Side-chain edits at a nanobody interface with 8-oxo-dGTP diphosphatase

The target is an 8-oxo-dGTP diphosphatase from Chloroflexota, possibly a single domain of the protein. The site spans several strands, a helical region and the neighbouring loops.

Target sequence: MKYIVNVEGAIVRGDQYLMIIRGQGEAHAGGALSFVGGKVETIENATDVLEETLRREIMEEVGIHVSEMSYVQSSHFIAGDDRVVDIVFLCRCEAGEPRIADLQEVESILWLTAAEVQEHSLCPSWTLAAMQRVEAPRHRLKW

Starting nanobody (VHH): QVQLVESGGGLVQPGRSLRLSCAASGYISEDVGMAWYRQAPGKQRELVASIASDSSPKYADSVKGRFTISRDNGKNTVYLQMNSLKPEDTAVYYCNVFPAWYWGQGTQVTVSS

Modelled complex:
């Protein structure tokens, strides 16, 4: 039995979220509108591994820094032999203008309001569900 | 790791129907989101339909009312029923399981007279 831990960042600036269209590195299939994120890798001893993984993925994929991360939710599911924990953080954009820093993972970058994400033609059901859950914390934190 | 195998594609005349299947190599929990995407030659990829346990199925505007996504958890299979097919539906259709790490290799659908 093995676990995969995936972290996602809902990166907010004003009333807009940084979203990406995942692309070419996904076996040439059409990309989903998604948050930035990635898997926790097998590495040496580390603390704050979820946050550090997410900071790394954000820099690698879109080239920006985030200042604060707030846990939103986690979910567990099974896919074949993989047991997956998916963790969503709300992240405050700290500095920089995002760019496509990993051409294999990111096809495009979009700043979208929550409503625009939910109505976007490439927004799958699971991204829509996650967007609905990040809005309350964003308002509570006045981000 | 899960393997996804699409089947059911083919050459059909406009107005006909096809049913695509995507079989997974093992148990997939009902919470897992599953989707169909397509890519036609020279066009951008697009989401066709998606399904997750905590929301209604979602469809691209171009296929609403014609296509239906469904899932048989007992057989680890997701389906795309495609009715009233049009030449514009010609594409390679791909199955995907959230997170977007698990993709099939695709099945060709060609709609032409």
């Amino acid at each position: 039995m093995k676990y995969i831990v995936n972290v996602e960042g809902a990166i907010v600036r004003g009333d807009q979220y940084l979203m990406i269209i995942r692309g070419q590195g996904e076996a040439h299939a059409g990309g989903a509108l998604s948050f930035v994120g990635g898997k926790v890798e097998t590495i040496e001893n580390a603390t704050d591994v979820l946050e550090e993984t997410l900071r790394r993925e954000i820099m690698e994929e879109v080239g920006i820094h985030v200042s604060e991360m707030s846990y939103v939710q986690s979910s567990h599911f099974i896919a074949g032999d993989d047991r997956v924990v998916d963790i969503v953080f709300l992240c405050r954009c700290e500095a920089g203008e995002p760019r496509i820093a990993d051409l294999q993972e990111v096809e495009s970058i979009l700043w979208l309001t929550a409503a625009e994400v939910q109505e976007h033609s490439l927004c799958p059901s699971w991204t829509l569900a996650a967007m609905q859950r990040v809005e309350a914390p964003r308002h509570r934190l006045k981000w | 790791q899960v393997q996804l195998v699409e089947s059911g594609g083919g050459l059909v005349q406009p107005g006909r129907s096809l049913r695509l299947s995507c079989a997974a190599s093992g148990y997939i929990s009902e919470d897992v989101g599953m989707a169909w995407y397509r890519q036609a030659p020279g066009k951008q990829r697009e989401l066709v339909a998606s399904i997750a346990s905590d929301s209604s199925p979602k469809y691209a505007d171009s296929v609403k009312g014609r296509f239906t996504i469904s899932r048989d958890n007992g057989k680890n299979t997701v389906y795309l029923q495609m009715n009233s097919l049009k030449p514009e539906d010609t594409a390679v259709y791909y199955c995907n399981v959230f997170p977007a790490w698990y993709w099939g290799q695709g099945t060709q659908v060609t709609v032409s007279s």

Residues are numbered sequentially along each chain, not by an antibody scheme. Structures and outcomes alike come from computational prediction, and none is measured in an assay. Each trial modifies the best design so far, the incumbent.

In the starting model, the binder's CDR1 runs along target residues F77 to G80, and CDR2 meets the region around target P124 and S125. CDR3 reaches across the strands that carry target N6, K39, V84 and D86.

Trial 1 makes G33I in CDR1, and the predicted association deteriorates sharply. Glycine only grazes target W126, and with isoleucine the binder cannot be placed reliably. A β-branched side chain may not suit the backbone here. The starting design remains the incumbent.

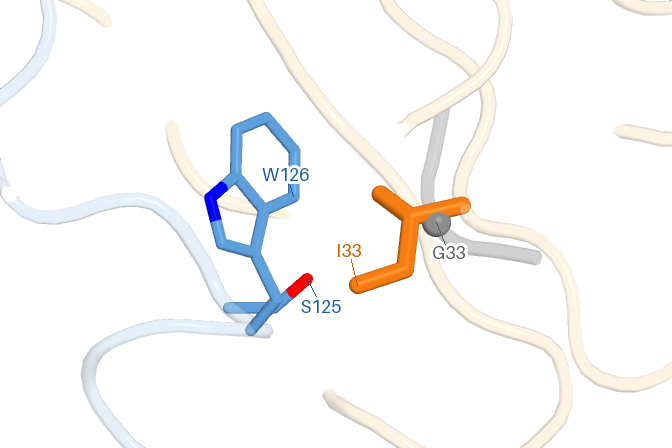
G33I near target S125 and W126, with the old side chain gray, the new one orange and target residues blue. Throughout, dashed lines are the polar contacts of just the one model drawn; a bond that most other predictions lack is treated as absent in the text.

Applied to the incumbent in trial 2, A52I is predicted to favor binding. This CDR2 alanine hardly reaches target S125, whereas isoleucine rests against both S125 and W126, so the larger nonpolar group probably fills space beside the indole ring. Contacts also shift elsewhere, with binder D31 meeting target F77 as binder S29 and F98 leave it. The edit is carried forward.

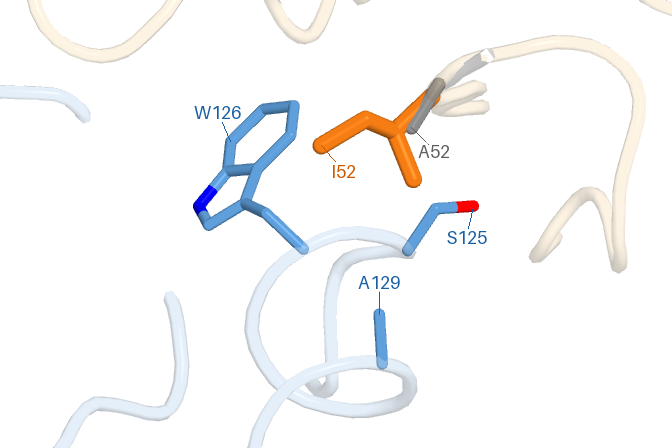
A52I with target S125, W126 and A129.

With G33P, P99L and W101E together in trial 3, modelled binding improves. Binder P33 lies against target F77 and W126, where glycine offered almost nothing. In CDR3, P99 contacted target F77 and V84, while L99 contacts N6, V84 and D86 and hydrogen-bonds through its backbone to target K39. Binder W101 leaned on target A29, and E101 instead meets target A27 and forms a salt bridge with K39. Added nonpolar contact and charge pairing could both help, but no edit can be credited alone. All three enter the incumbent.

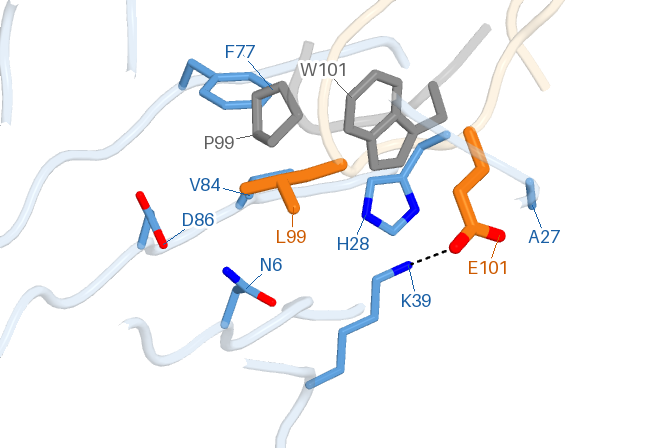
P99L and W101E with target N6, A27, H28, K39, F77, V84 and D86.

The S56N variant of trial 4 is expected to bind about as well as the incumbent, which stays. Either CDR2 residue hydrogen-bonds to target S125 through its backbone, which probably makes the side chain unimportant.

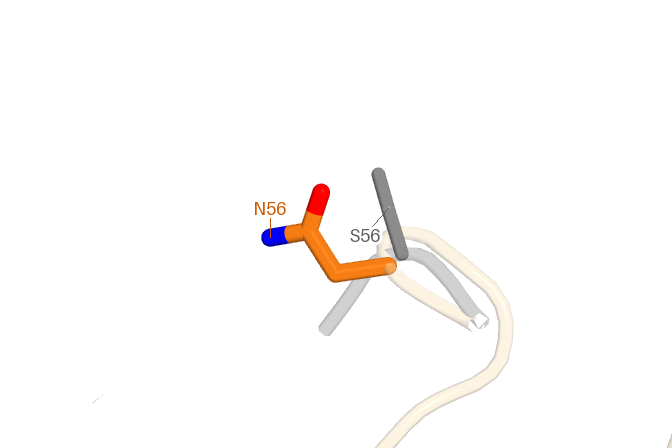
S56N, with no target residue near enough to draw.

In trial 5, L99S seems to hurt predicted binding and is set aside. Serine gives up leucine's contacts with target N6, V84 and D86 and the backbone bond to K39, and only brushes target H28. Binder S50 also loses its hydrogen bonds to target S125. A short polar group apparently cannot cover the strand surface as leucine does.

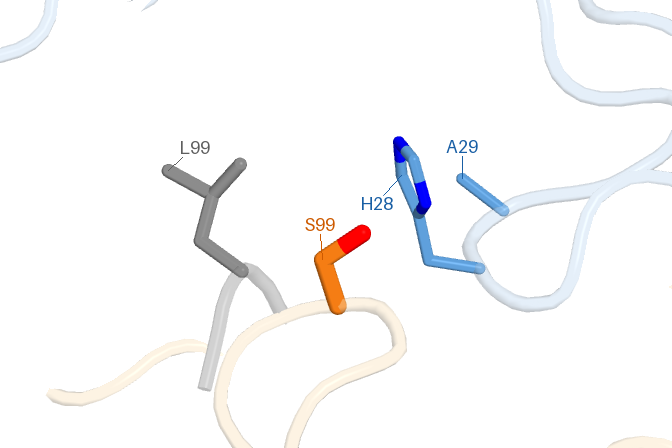
L99S with target H28 and A29, the old binder superposed on the new pose.

With L99G in trial 6, the computed association deteriorates greatly. Leucine's close contacts and the bond to target K39 give way to glancing approaches to target I4, H28, F77 and V84. Removing the side chain probably leaves a gap and may also loosen the loop. Leucine stays.

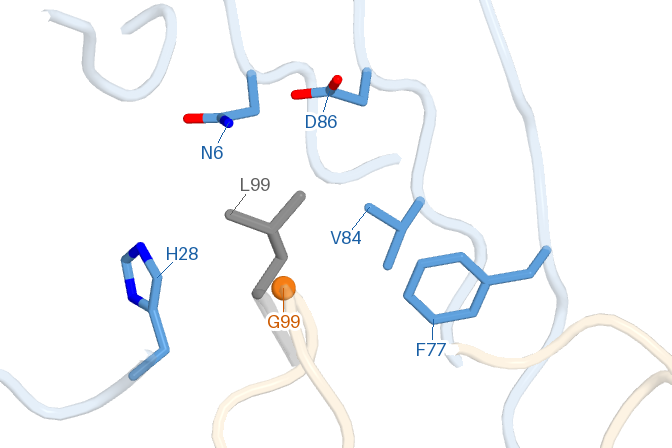
L99G with target N6, H28, F77, V84 and D86.

Trial 7 applies S50H, which strongly disfavors binding in the prediction. The CDR2 serine sits against target P124 and W126 and hydrogen-bonds to both the backbone and side chain of S125. Histidine yields no dependable model of the complex, plausibly because its ring cannot fit this close polar arrangement. The edit is dropped.

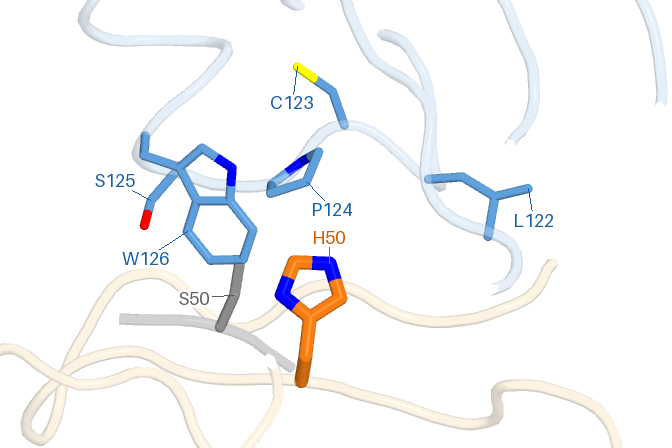
S50H with target L122, C123, P124, S125 and W126.

With F98M in trial 8, predicted binding weakens greatly. Both CDR3 side chains contact target W126, but binder L99 loses its bond to target K39 and binder S29 its packing against target I78, while binder R45 gains a bond to the backbone of target Q24. The rigid aromatic ring may brace CDR3 better than flexible methionine does. Phenylalanine is retained.

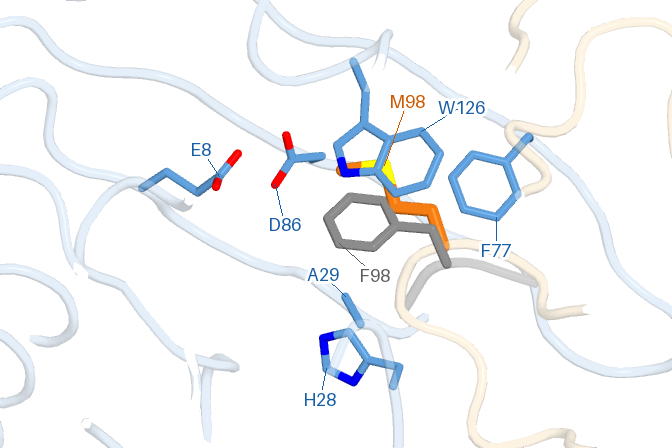
F98M with target E8, H28, A29, F77, D86 and W126.

The L99F variant of trial 9 is predicted to bind worse and is not kept. Phenylalanine preserves the contacts with target N6, V84 and D86 and adds F77, yet the backbone bond to target K39 disappears, as it does with serine and glycine. Leucine's advantage seems to be that it covers the strands while leaving the backbone placed for that bond.

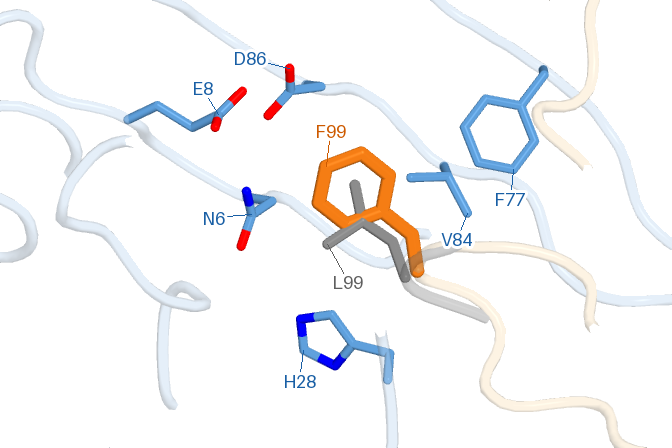
L99F with target N6, E8, H28, F77, V84 and D86.

Trial 10 combines P33F, I52L and A100R, which together seem to hurt modelled binding severely. In the incumbent, P33 contacts target F77 and W126, I52 contacts target S125 and W126, and A100 skims target I4, A79, D82 and V84. The variant has no trustworthy placement, so neither new contacts nor the responsible edit can be identified. None is adopted.

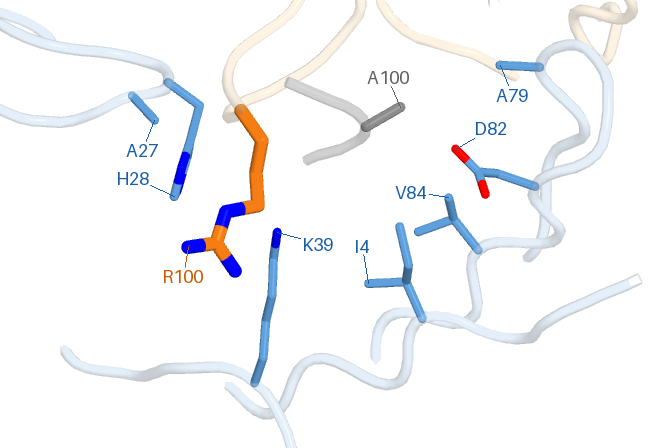
A100R with target I4, K39, A79, D82 and V84 among others, the variant superposed on the earlier design's pose.

With N96Y in trial 11, the predicted association improves. Asparagine at the base of CDR3 scarcely reaches target A29, whereas tyrosine lies against both A29 and W126. Its ring appears to bridge the target's loop and helix, outweighing a lost contact between binder L47 and target L122. This variant becomes the incumbent.

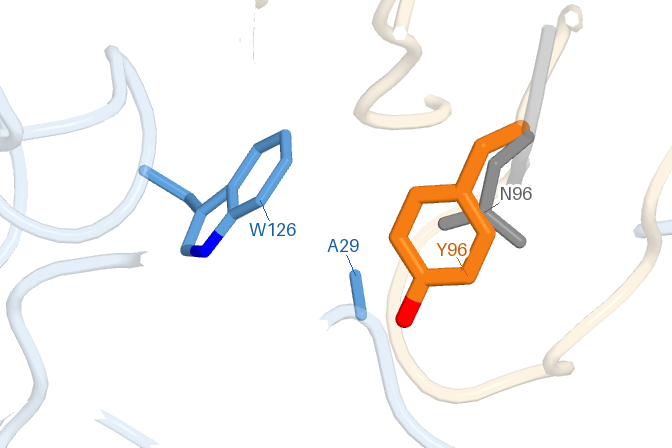
N96Y with target A29 and W126.

Applied in trial 12, S50N is computed to disfavor binding strongly, so serine stays. Asparagine keeps the contacts with target P124 and W126 and the hydrogen bonds to S125, so these do not explain the drop. Elsewhere, binder Y96 loses target W126, and binder K58 loses target L128 while gaining a bond to the backbone of C123. Taken with histidine, this suggests that a group larger than serine disturbs the surrounding fit.

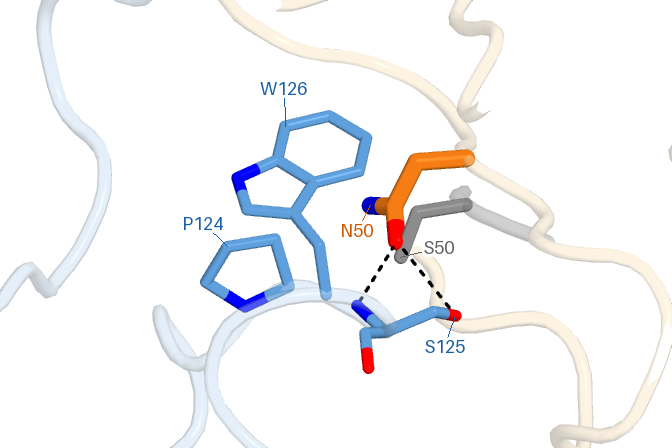
S50N with target P124, S125 and W126.

With S56N again in trial 13, now alongside Y96, predicted binding holds steady. Serine lies at the fringe of target S125 and L128, and asparagine makes a backbone bond to S125. Losses of packing between binder S29 and target I78, and between binder K58 and target S125, may offset it. The incumbent is unchanged.

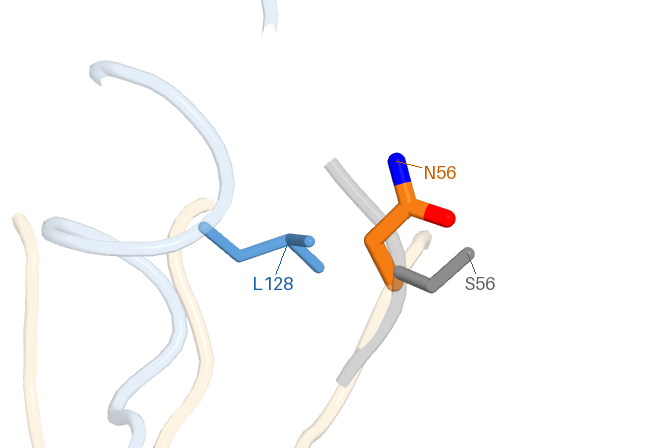
S56N with target L128.

The Y59F variant of trial 14 is expected to bind about equally well and is not adopted. Either CDR2 ring only brushes target S121, so the tyrosine hydroxyl appears to add little to the interface.

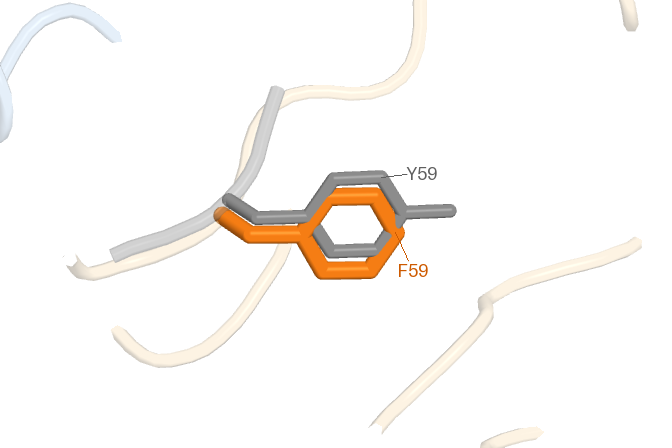
Y59F, with no target residue close enough to show.

In trial 15, S55T seems not to matter for predicted binding. Serine has marginal contact with target S125, L128, A129 and Q132, and threonine has no persistent contact, as suits a position on the rim of the interface. The incumbent stands.

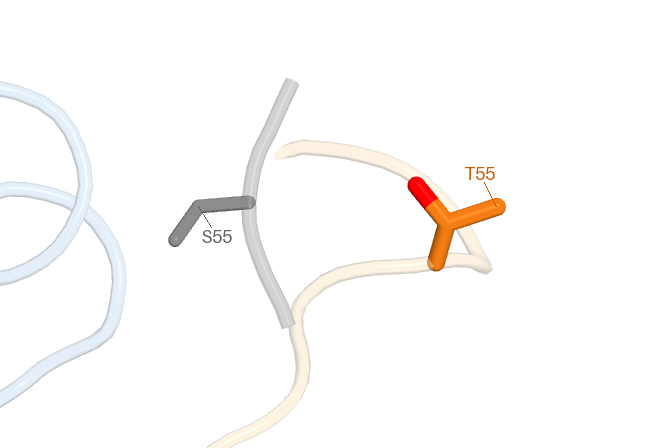
S55T, the old binder superposed on the new pose, with no target residue near enough to draw.

With P33F alone in trial 16, the modelled association deteriorates, and proline stays. Proline spans target F77 and W126, whereas phenylalanine leaves F77 and lies along S125, W126 and A129. Binder I52 loses its packing against target S125, and binder L99 its bond to target K39. Since isoleucine also fares poorly here, albeit in the starting design, shape probably matters more than nonpolar bulk.

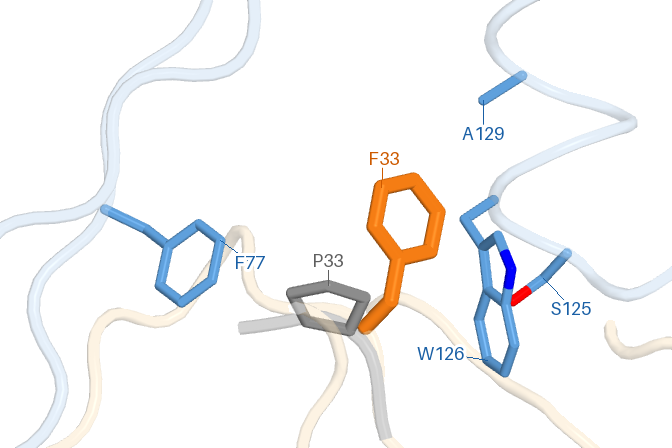
P33F with target F77, S125, W126 and A129.

Applied in trial 17, E101L is predicted to disfavor binding and is discarded. The salt bridge with target K39 gives way to faint contacts with target I4, F77, A79 and V84, and binder L99 loses its contact with F77. This supports a role for the negative charge, which leucine cannot supply.

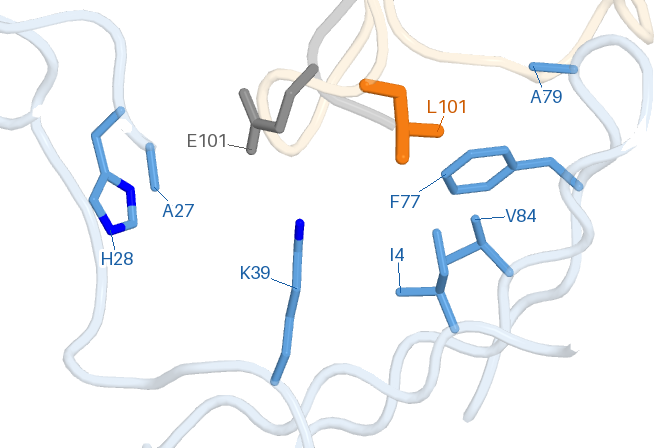
E101L with target I4, A27, H28, K39, F77, A79 and V84.

The best design overall is that of trial 11, carrying G33P, A52I, N96Y, P99L and W101E. It is predicted to bind far better than the starting nanobody, and its interface is modelled with confidence.

Final sequence: QVQLVESGGGLVQPGRSLRLSCAASGYISEDVPMAWYRQAPGKQRELVASIISDSSPKYADSVKGRFTISRDNGKNTVYLQMNSLKPEDTAVYYCYVFLAEYWGQGTQVTVSS

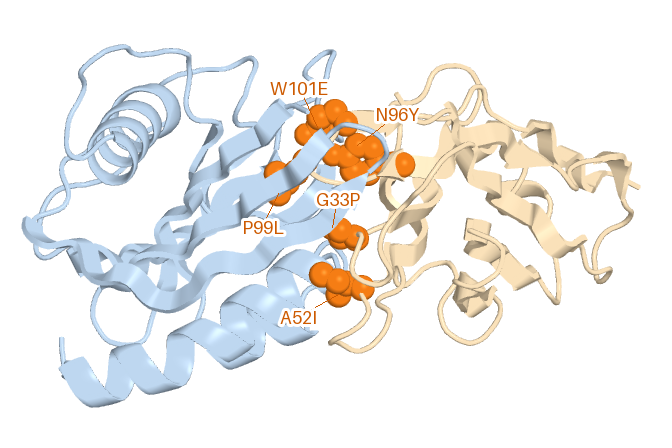
The final complex, with the target pale blue, the binder pale orange and the side chains that differ from the start as orange spheres.

The predictions favor a binder that surrounds target W126 with well-fitted side chains: compact proline at 33, which also meets target F77, aliphatic isoleucine at 52, and aromatic rings at 96 and 98. Binder position 50 calls for a small serine that hydrogen-bonds to target S125. Over the strands, the models prefer leucine at 99 with its backbone bonded to target K39, and glutamate at 101 paired with the same lysine. Backbone bonds from binder Y27 and S29 to target G80 and I78 appear in both the starting and final designs, though no edit tests them directly.

Conservative edits at binder positions 55, 56 and 59 make little predicted difference. The changes to avoid, by these predictions, are larger residues at 50, isoleucine or phenylalanine at 33, methionine in place of the ring at 98, very small or aromatic residues at 99, and a nonpolar replacement for the charge at 101.